A lone tryptophan stands out among the glycines and charged side chains of the β-strand surface that a nanobody is modelled to occupy on MORN repeat-containing protein 4.

The target sequence is: MEPNAETFTAPLSSLRNEPGHTHAPAVTPSHCLTARCLSPGQGKLLFKDGSYYEGEFVDGEITGEGCRHWALTGNTYTGQFVLGEPQGHGVMKYKAGGRYEGELFRGLREGQGHLVDADGQAYWGSFHDNKRHGQGRMVFR

The nanobody starts as: QLQLVESGGGLVQAGGSMRLSCAASRNIRNLRVGWHRQAPGKQRELVAKILVLATEYADSVKGRFTISRDNTKNTVYLQMNSLKVEDTAVYYCAAFNFKSPREYWGQGTQVTVSS

All structures and changes in binding described here come from computation rather than experiment. Residues are numbered sequentially along each chain, not by an antibody scheme. Each candidate carries mutations in the nanobody and is compared with the parent sequence, the best design up to that point.

The first candidate carries P101M in CDR3, where the proline has no steady contact with the target. It is predicted to bind more tightly and becomes the parent sequence. The methionine rests against target Gln112, and this added packing probably outweighs some lost between binder Lys99 and target Glu103.

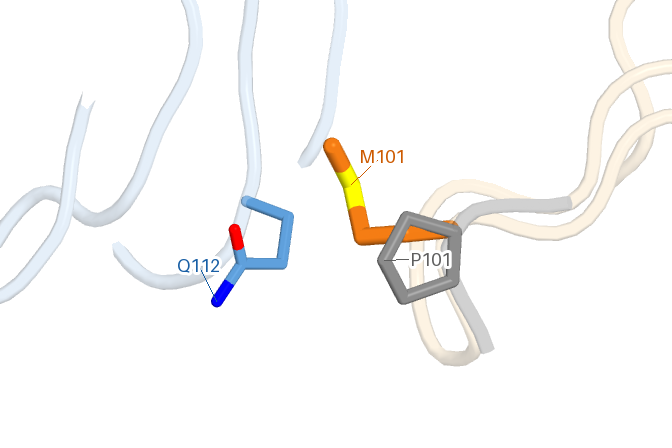
P101M beside target Gln112, with the old side chain in gray, the new one in orange and the target in blue. Dashes in these pictures mark polar contacts in a single prediction; the discussion ignores those that don't recur across predictions.

V52F and L53G alter neighbours in CDR2: the valine lies against target Glu65, Gly79, Gln80 and His89, and the leucine against Glu65 and Gly66. The modelled interface deteriorates sharply, and the nanobody cannot be placed reliably. Crowding by the ring or loss of the leucine's packing could be responsible.

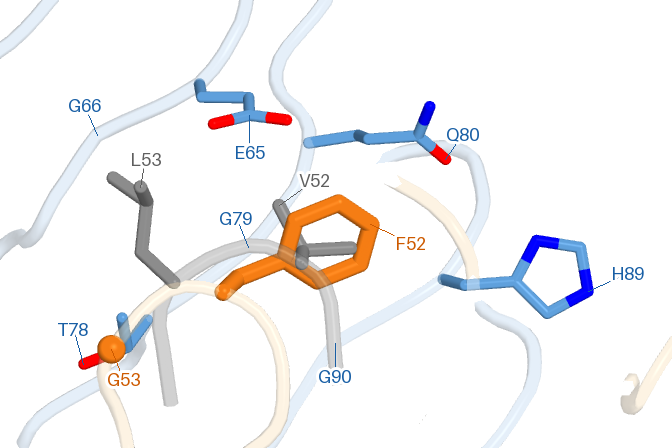
V52F and L53G among target Glu65, Gly66, Gly79, Gln80 and His89.

In CDR1, R29H replaces an arginine that now only grazes target Glu65 and Gln80, and R32H replaces one salt-bridged to target Glu101. Predicted binding is far weaker, with no dependable arrangement of the complex. Histidine, shorter and mostly neutral, is probably a poor substitute beside these carboxylates.

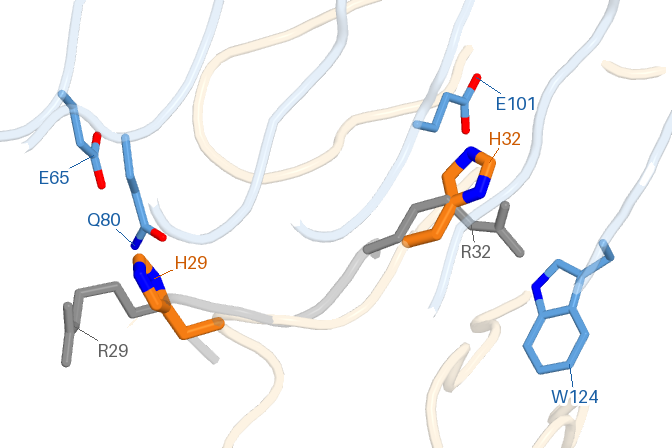
R29H and R32H with target Glu65, Gln80, Glu101 and Trp124.

N30G removes a CDR1 side chain that hydrogen-bonds to target Gln80 and leans on His89, while R102K changes a CDR3 residue with no lasting target contact. This candidate is predicted to bind much more weakly. Its geometry is uncertain, but the asparagine's contacts make N30G the likelier cause.

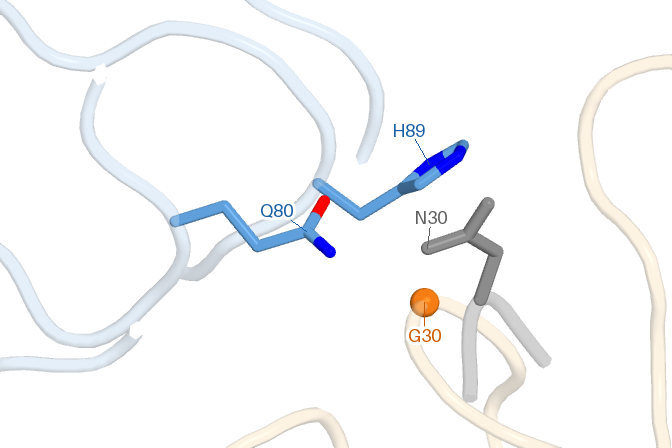
N30G beside target Gln80 and His89.

N30P and V52F together change the asparagine and valine that both meet target Gln80 and His89. The modelled interface deteriorates severely, leaving no trustworthy contacts to inspect. Proline lacks the hydrogen-bonding amide and phenylalanine may be too large, but their effects cannot be separated.

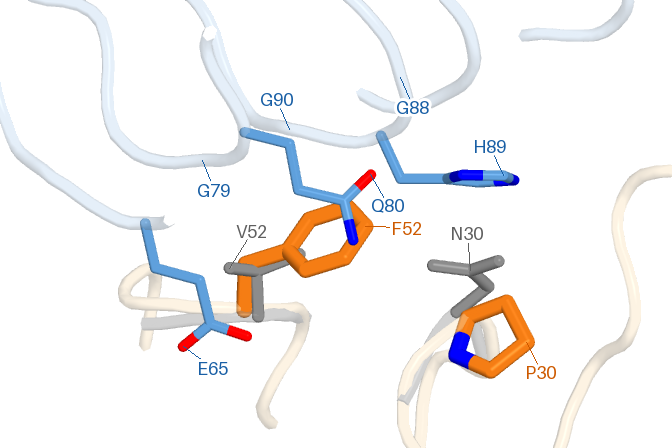
N30P and V52F laid onto the earlier design's pose, near target Glu65, Gln80 and His89.

The next candidate combines E56K, at a CDR2 glutamate salt-bridged to target Arg99, with M101Q, at the methionine touching target Gln112. It is predicted to bind far more weakly and has no well-defined placement. A lysine facing arginine suggests repulsion, although losing the methionine may also matter.

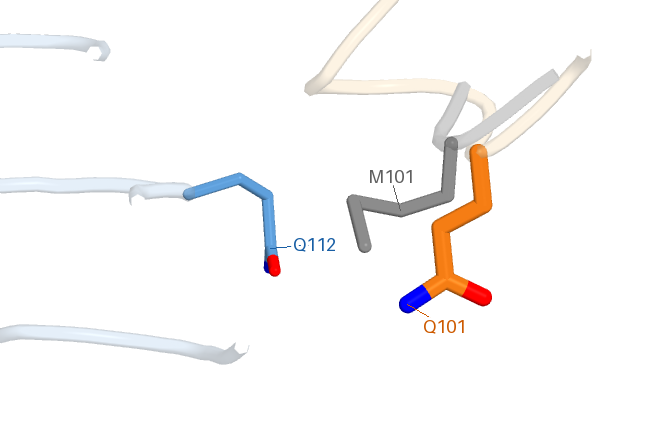
M101Q laid onto the earlier design's pose, beside target Gln112.

K99Y exchanges the CDR3 lysine that forms a salt bridge with target Glu103. On its own, this mutation makes predicted binding much weaker. The tyrosine hardly meets Glu103, which suggests that a bulky, rigid ring cannot maintain a polar contact here.

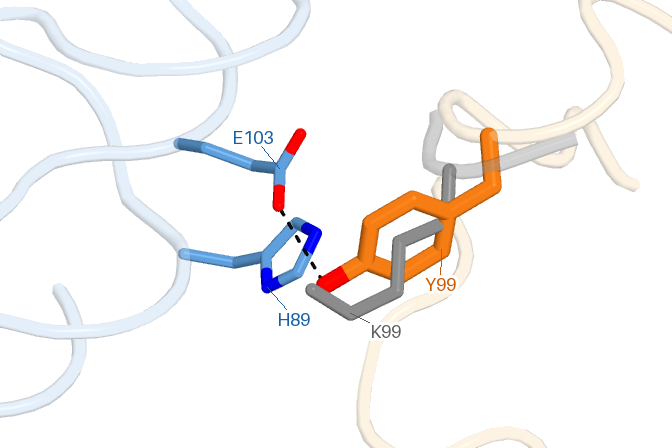
K99Y with target His89 and Glu103.

F96I replaces a CDR3 phenylalanine that only brushes target Trp124. The modelled interface deteriorates. Both the isoleucine and binder Met101 now pack against that tryptophan, so the contacts do not explain the result.

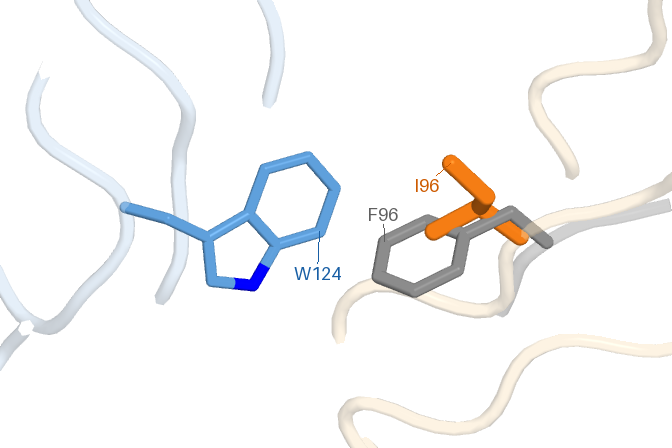
F96I beside target Trp124.

R29N changes the arginine at the fringe of target Glu65 and Gln80, and E56D shortens the acid paired with target Arg99. The candidate is predicted to bind more weakly. The asparagine finds no steady partner, the aspartate scarcely reaches Arg99, and binder Phe98 loses contact with target His89. Reach may therefore matter alongside charge at binder position 56, though R29N could share the cost.

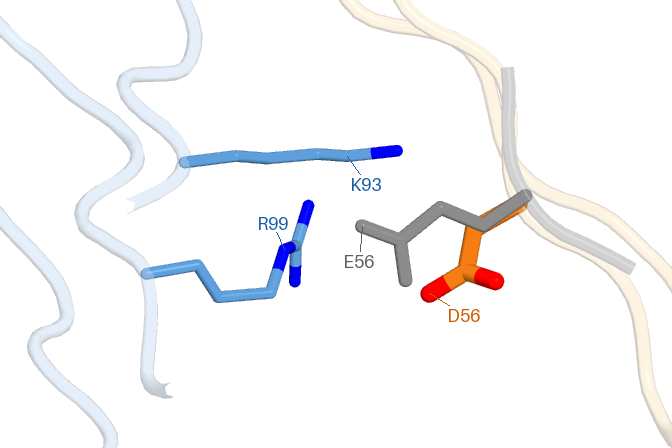
E56D with target Lys93 and Arg99.

L51Y and A54Y enlarge two CDR2 residues, a leucine lying on target Gly90 and Val91 and an alanine touching Thr78 and Val91. The modelled interface improves, and both mutations enter the parent sequence. Binder Tyr51 keeps the leucine's contacts, extends over target His89, Glu101 and Gly102, and hydrogen-bonds to His89 and the Gly102 backbone. Binder Tyr54 keeps the alanine's contacts and adds a hydrogen bond to target Arg99.

The target's glycines plausibly leave room for flat rings whose hydroxyls reach polar partners, although neither tyrosine can be credited alone. Elsewhere, binder Phe98 trades target His89 for His114, binder Met101 gains target Trp124, and binder Glu56 comes near the like charge of target Glu101.

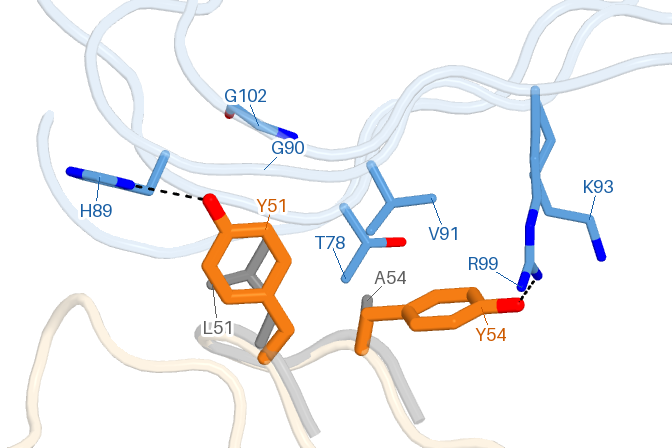
L51Y and A54Y among target Thr78, His89, Gly90, Val91, Arg99 and Gly102.

In CDR3, N97D alters a residue without a steady target partner, and K99S replaces the lysine bridged to target Glu103. This candidate is predicted to bind more tightly, and both mutations are carried forward. The serine hydrogen-bonds to Glu103, while the aspartate remains unengaged. A small polar group apparently can stand in for the salt bridge, though the gain may come from either mutation.

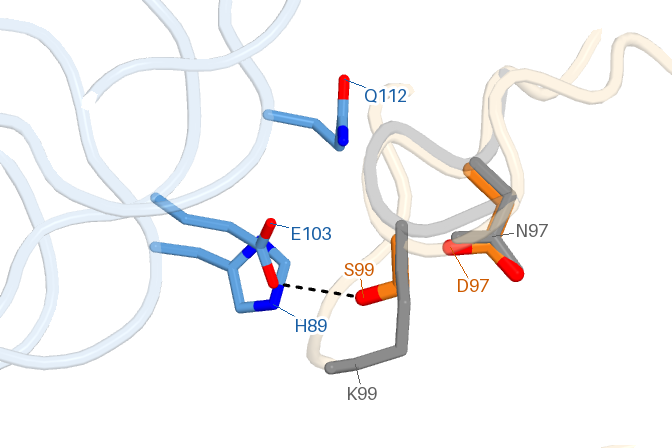
N97D and K99S with target His89, Glu103 and Gln112.

R32I replaces the arginine paired with target Glu101, and Y54F strips the hydroxyl from the tyrosine that covers target Thr78 and Val91 and bonds to Arg99. Much weaker binding is predicted, and the nanobody's position becomes uncertain. Both mutations remove polar groups facing charged partners, which probably accounts for the loss.

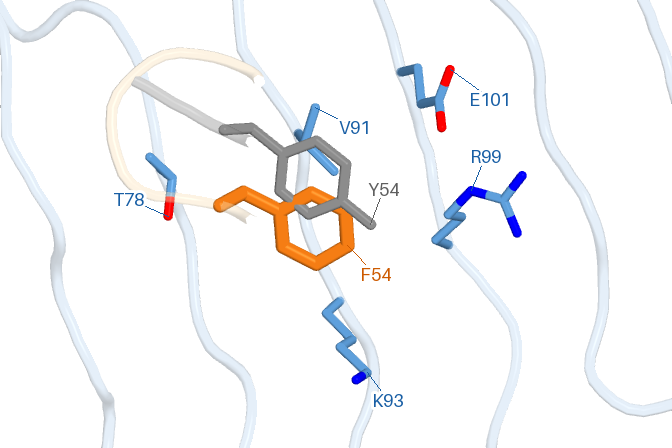
Y54F near target Thr78, Val91, Lys93, Arg99 and Glu101.

F96M and F98Q replace two CDR3 rings, the first now resting on target Trp124 and the second spanning Glu101, Gly102, Gly113, His114 and Trp124. The modelled interface deteriorates greatly, and no reliable complex emerges. Flexible side chains probably cover this patch less well than flat aromatic ones.

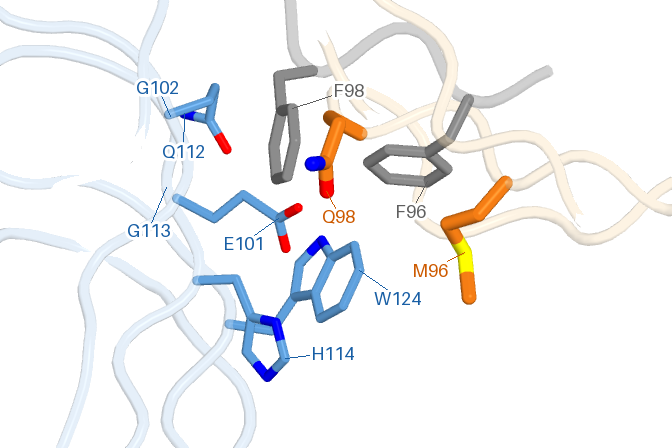
F96M and F98Q with target Glu101, Gly102, Gly113, His114 and Trp124.

L53R changes the leucine lying on target Glu65 and Gly66, while S99P changes the serine bonded to target Glu103. The pair is predicted to bind far more weakly, without a settled orientation. Proline removes the hydroxyl and may distort CDR3, and arginine may fit poorly despite the nearby acid.

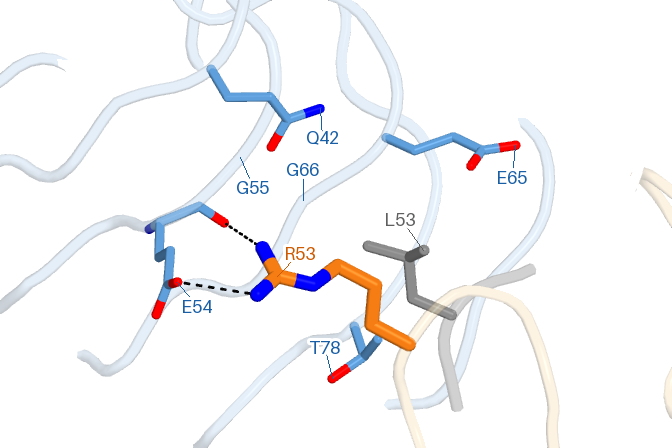
L53R among target Gln42, Glu54, Glu65, Gly66 and Thr78.

E56K alone reverses the charge of the glutamate that pairs with target Arg99 and sits near target Glu101. The modelled interface deteriorates steeply, and the new contacts cannot be assigned. Attraction to Arg99 seems to be worth more than any relief of repulsion from Glu101.

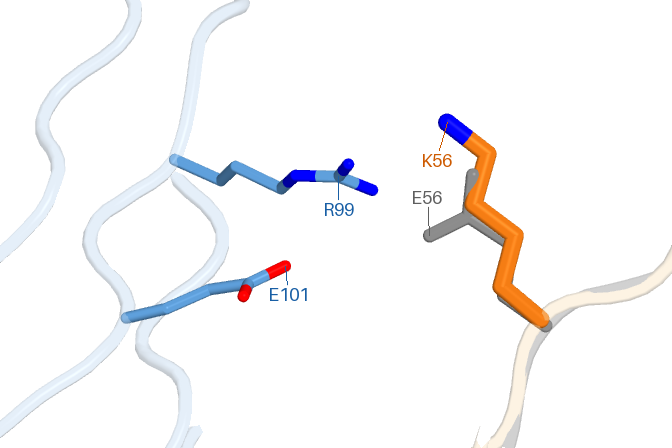
E56K laid onto the earlier design's pose, with target Arg99 and Glu101.

N30G, now by itself, removes the side chain that engages target Gln80 and His89. Predicted binding is far weaker, with no convincing placement. This mutation thus suffices for a large loss, perhaps because it both deletes a hydrogen bond and loosens CDR1.

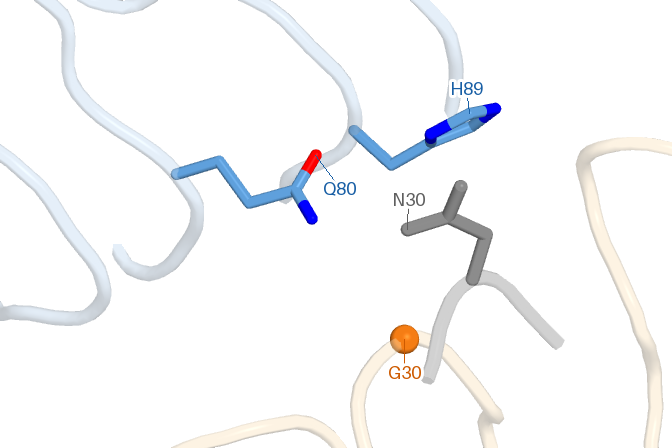
N30G with target Gln80 and His89.

Y51Q replaces the ring that spans target His89, Gly90, Val91, Glu101 and Gly102, and E56Q neutralizes the partner of target Arg99. The candidate is predicted to bind much more weakly, and its complex is poorly defined. Glutamine can form hydrogen bonds, but presumably compensates for neither an aromatic face nor a negative charge.

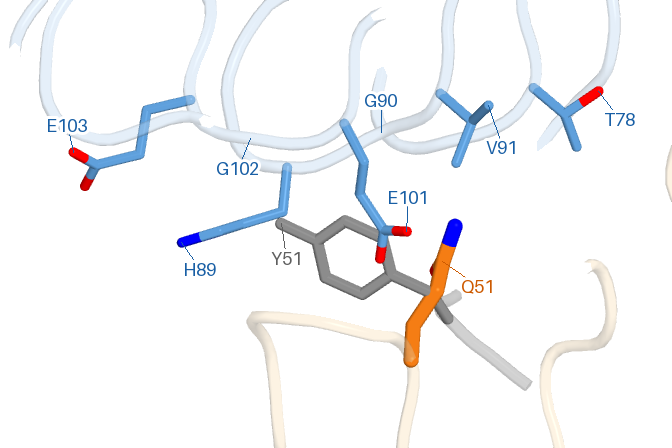
Y51Q among target His89, Gly90, Val91, Glu101 and Gly102.

The best design overall carries P101M, L51Y, A54Y, N97D and K99S. Its interface is modelled with confidence, and it is predicted to bind far more tightly than the start.

Its sequence is: QLQLVESGGGLVQAGGSMRLSCAASRNIRNLRVGWHRQAPGKQRELVAKIYVLYTEYADSVKGRFTISRDNTKNTVYLQMNSLKVEDTAVYYCAAFDFSSMREYWGQGTQVTVSS

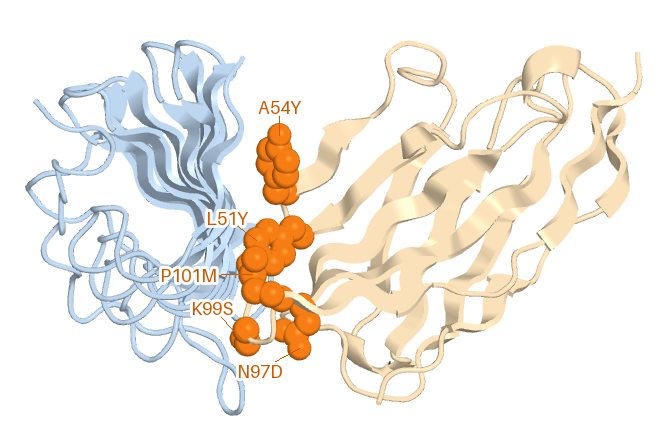
The final complex, with the target in pale blue, the binder in pale orange and the side chains that differ from the start as orange spheres.

Against this target, the predictions favor aromatic rings laid over the glycine-rich strands. Binder Tyr51 and Tyr54 combine packing with hydrogen bonds, while Phe96, Phe98 and Met101 gather around target Trp124, and the binder's aliphatic Val52 and Leu53 cover the region around target Glu65. Matched charges surround this packing: binder Arg29 and framework Arg69 meet target Glu65, binder Arg32 and Lys49 meet target Glu101, and binder Glu56 meets target Arg99. Compact polar residues complete the interface, with binder Asn30 bonded to target Gln80 and binder Ser99 to target Glu103.

Single mutations in the binder argue most directly against glycine at 30, lysine at 56, tyrosine at 99 and, less strongly, isoleucine at 96. With less certainty, the paired mutations also disfavor extra bulk at 52, a shorter or neutral side chain at 56, and the loss of Arg32 or of the rings at 51 and 98.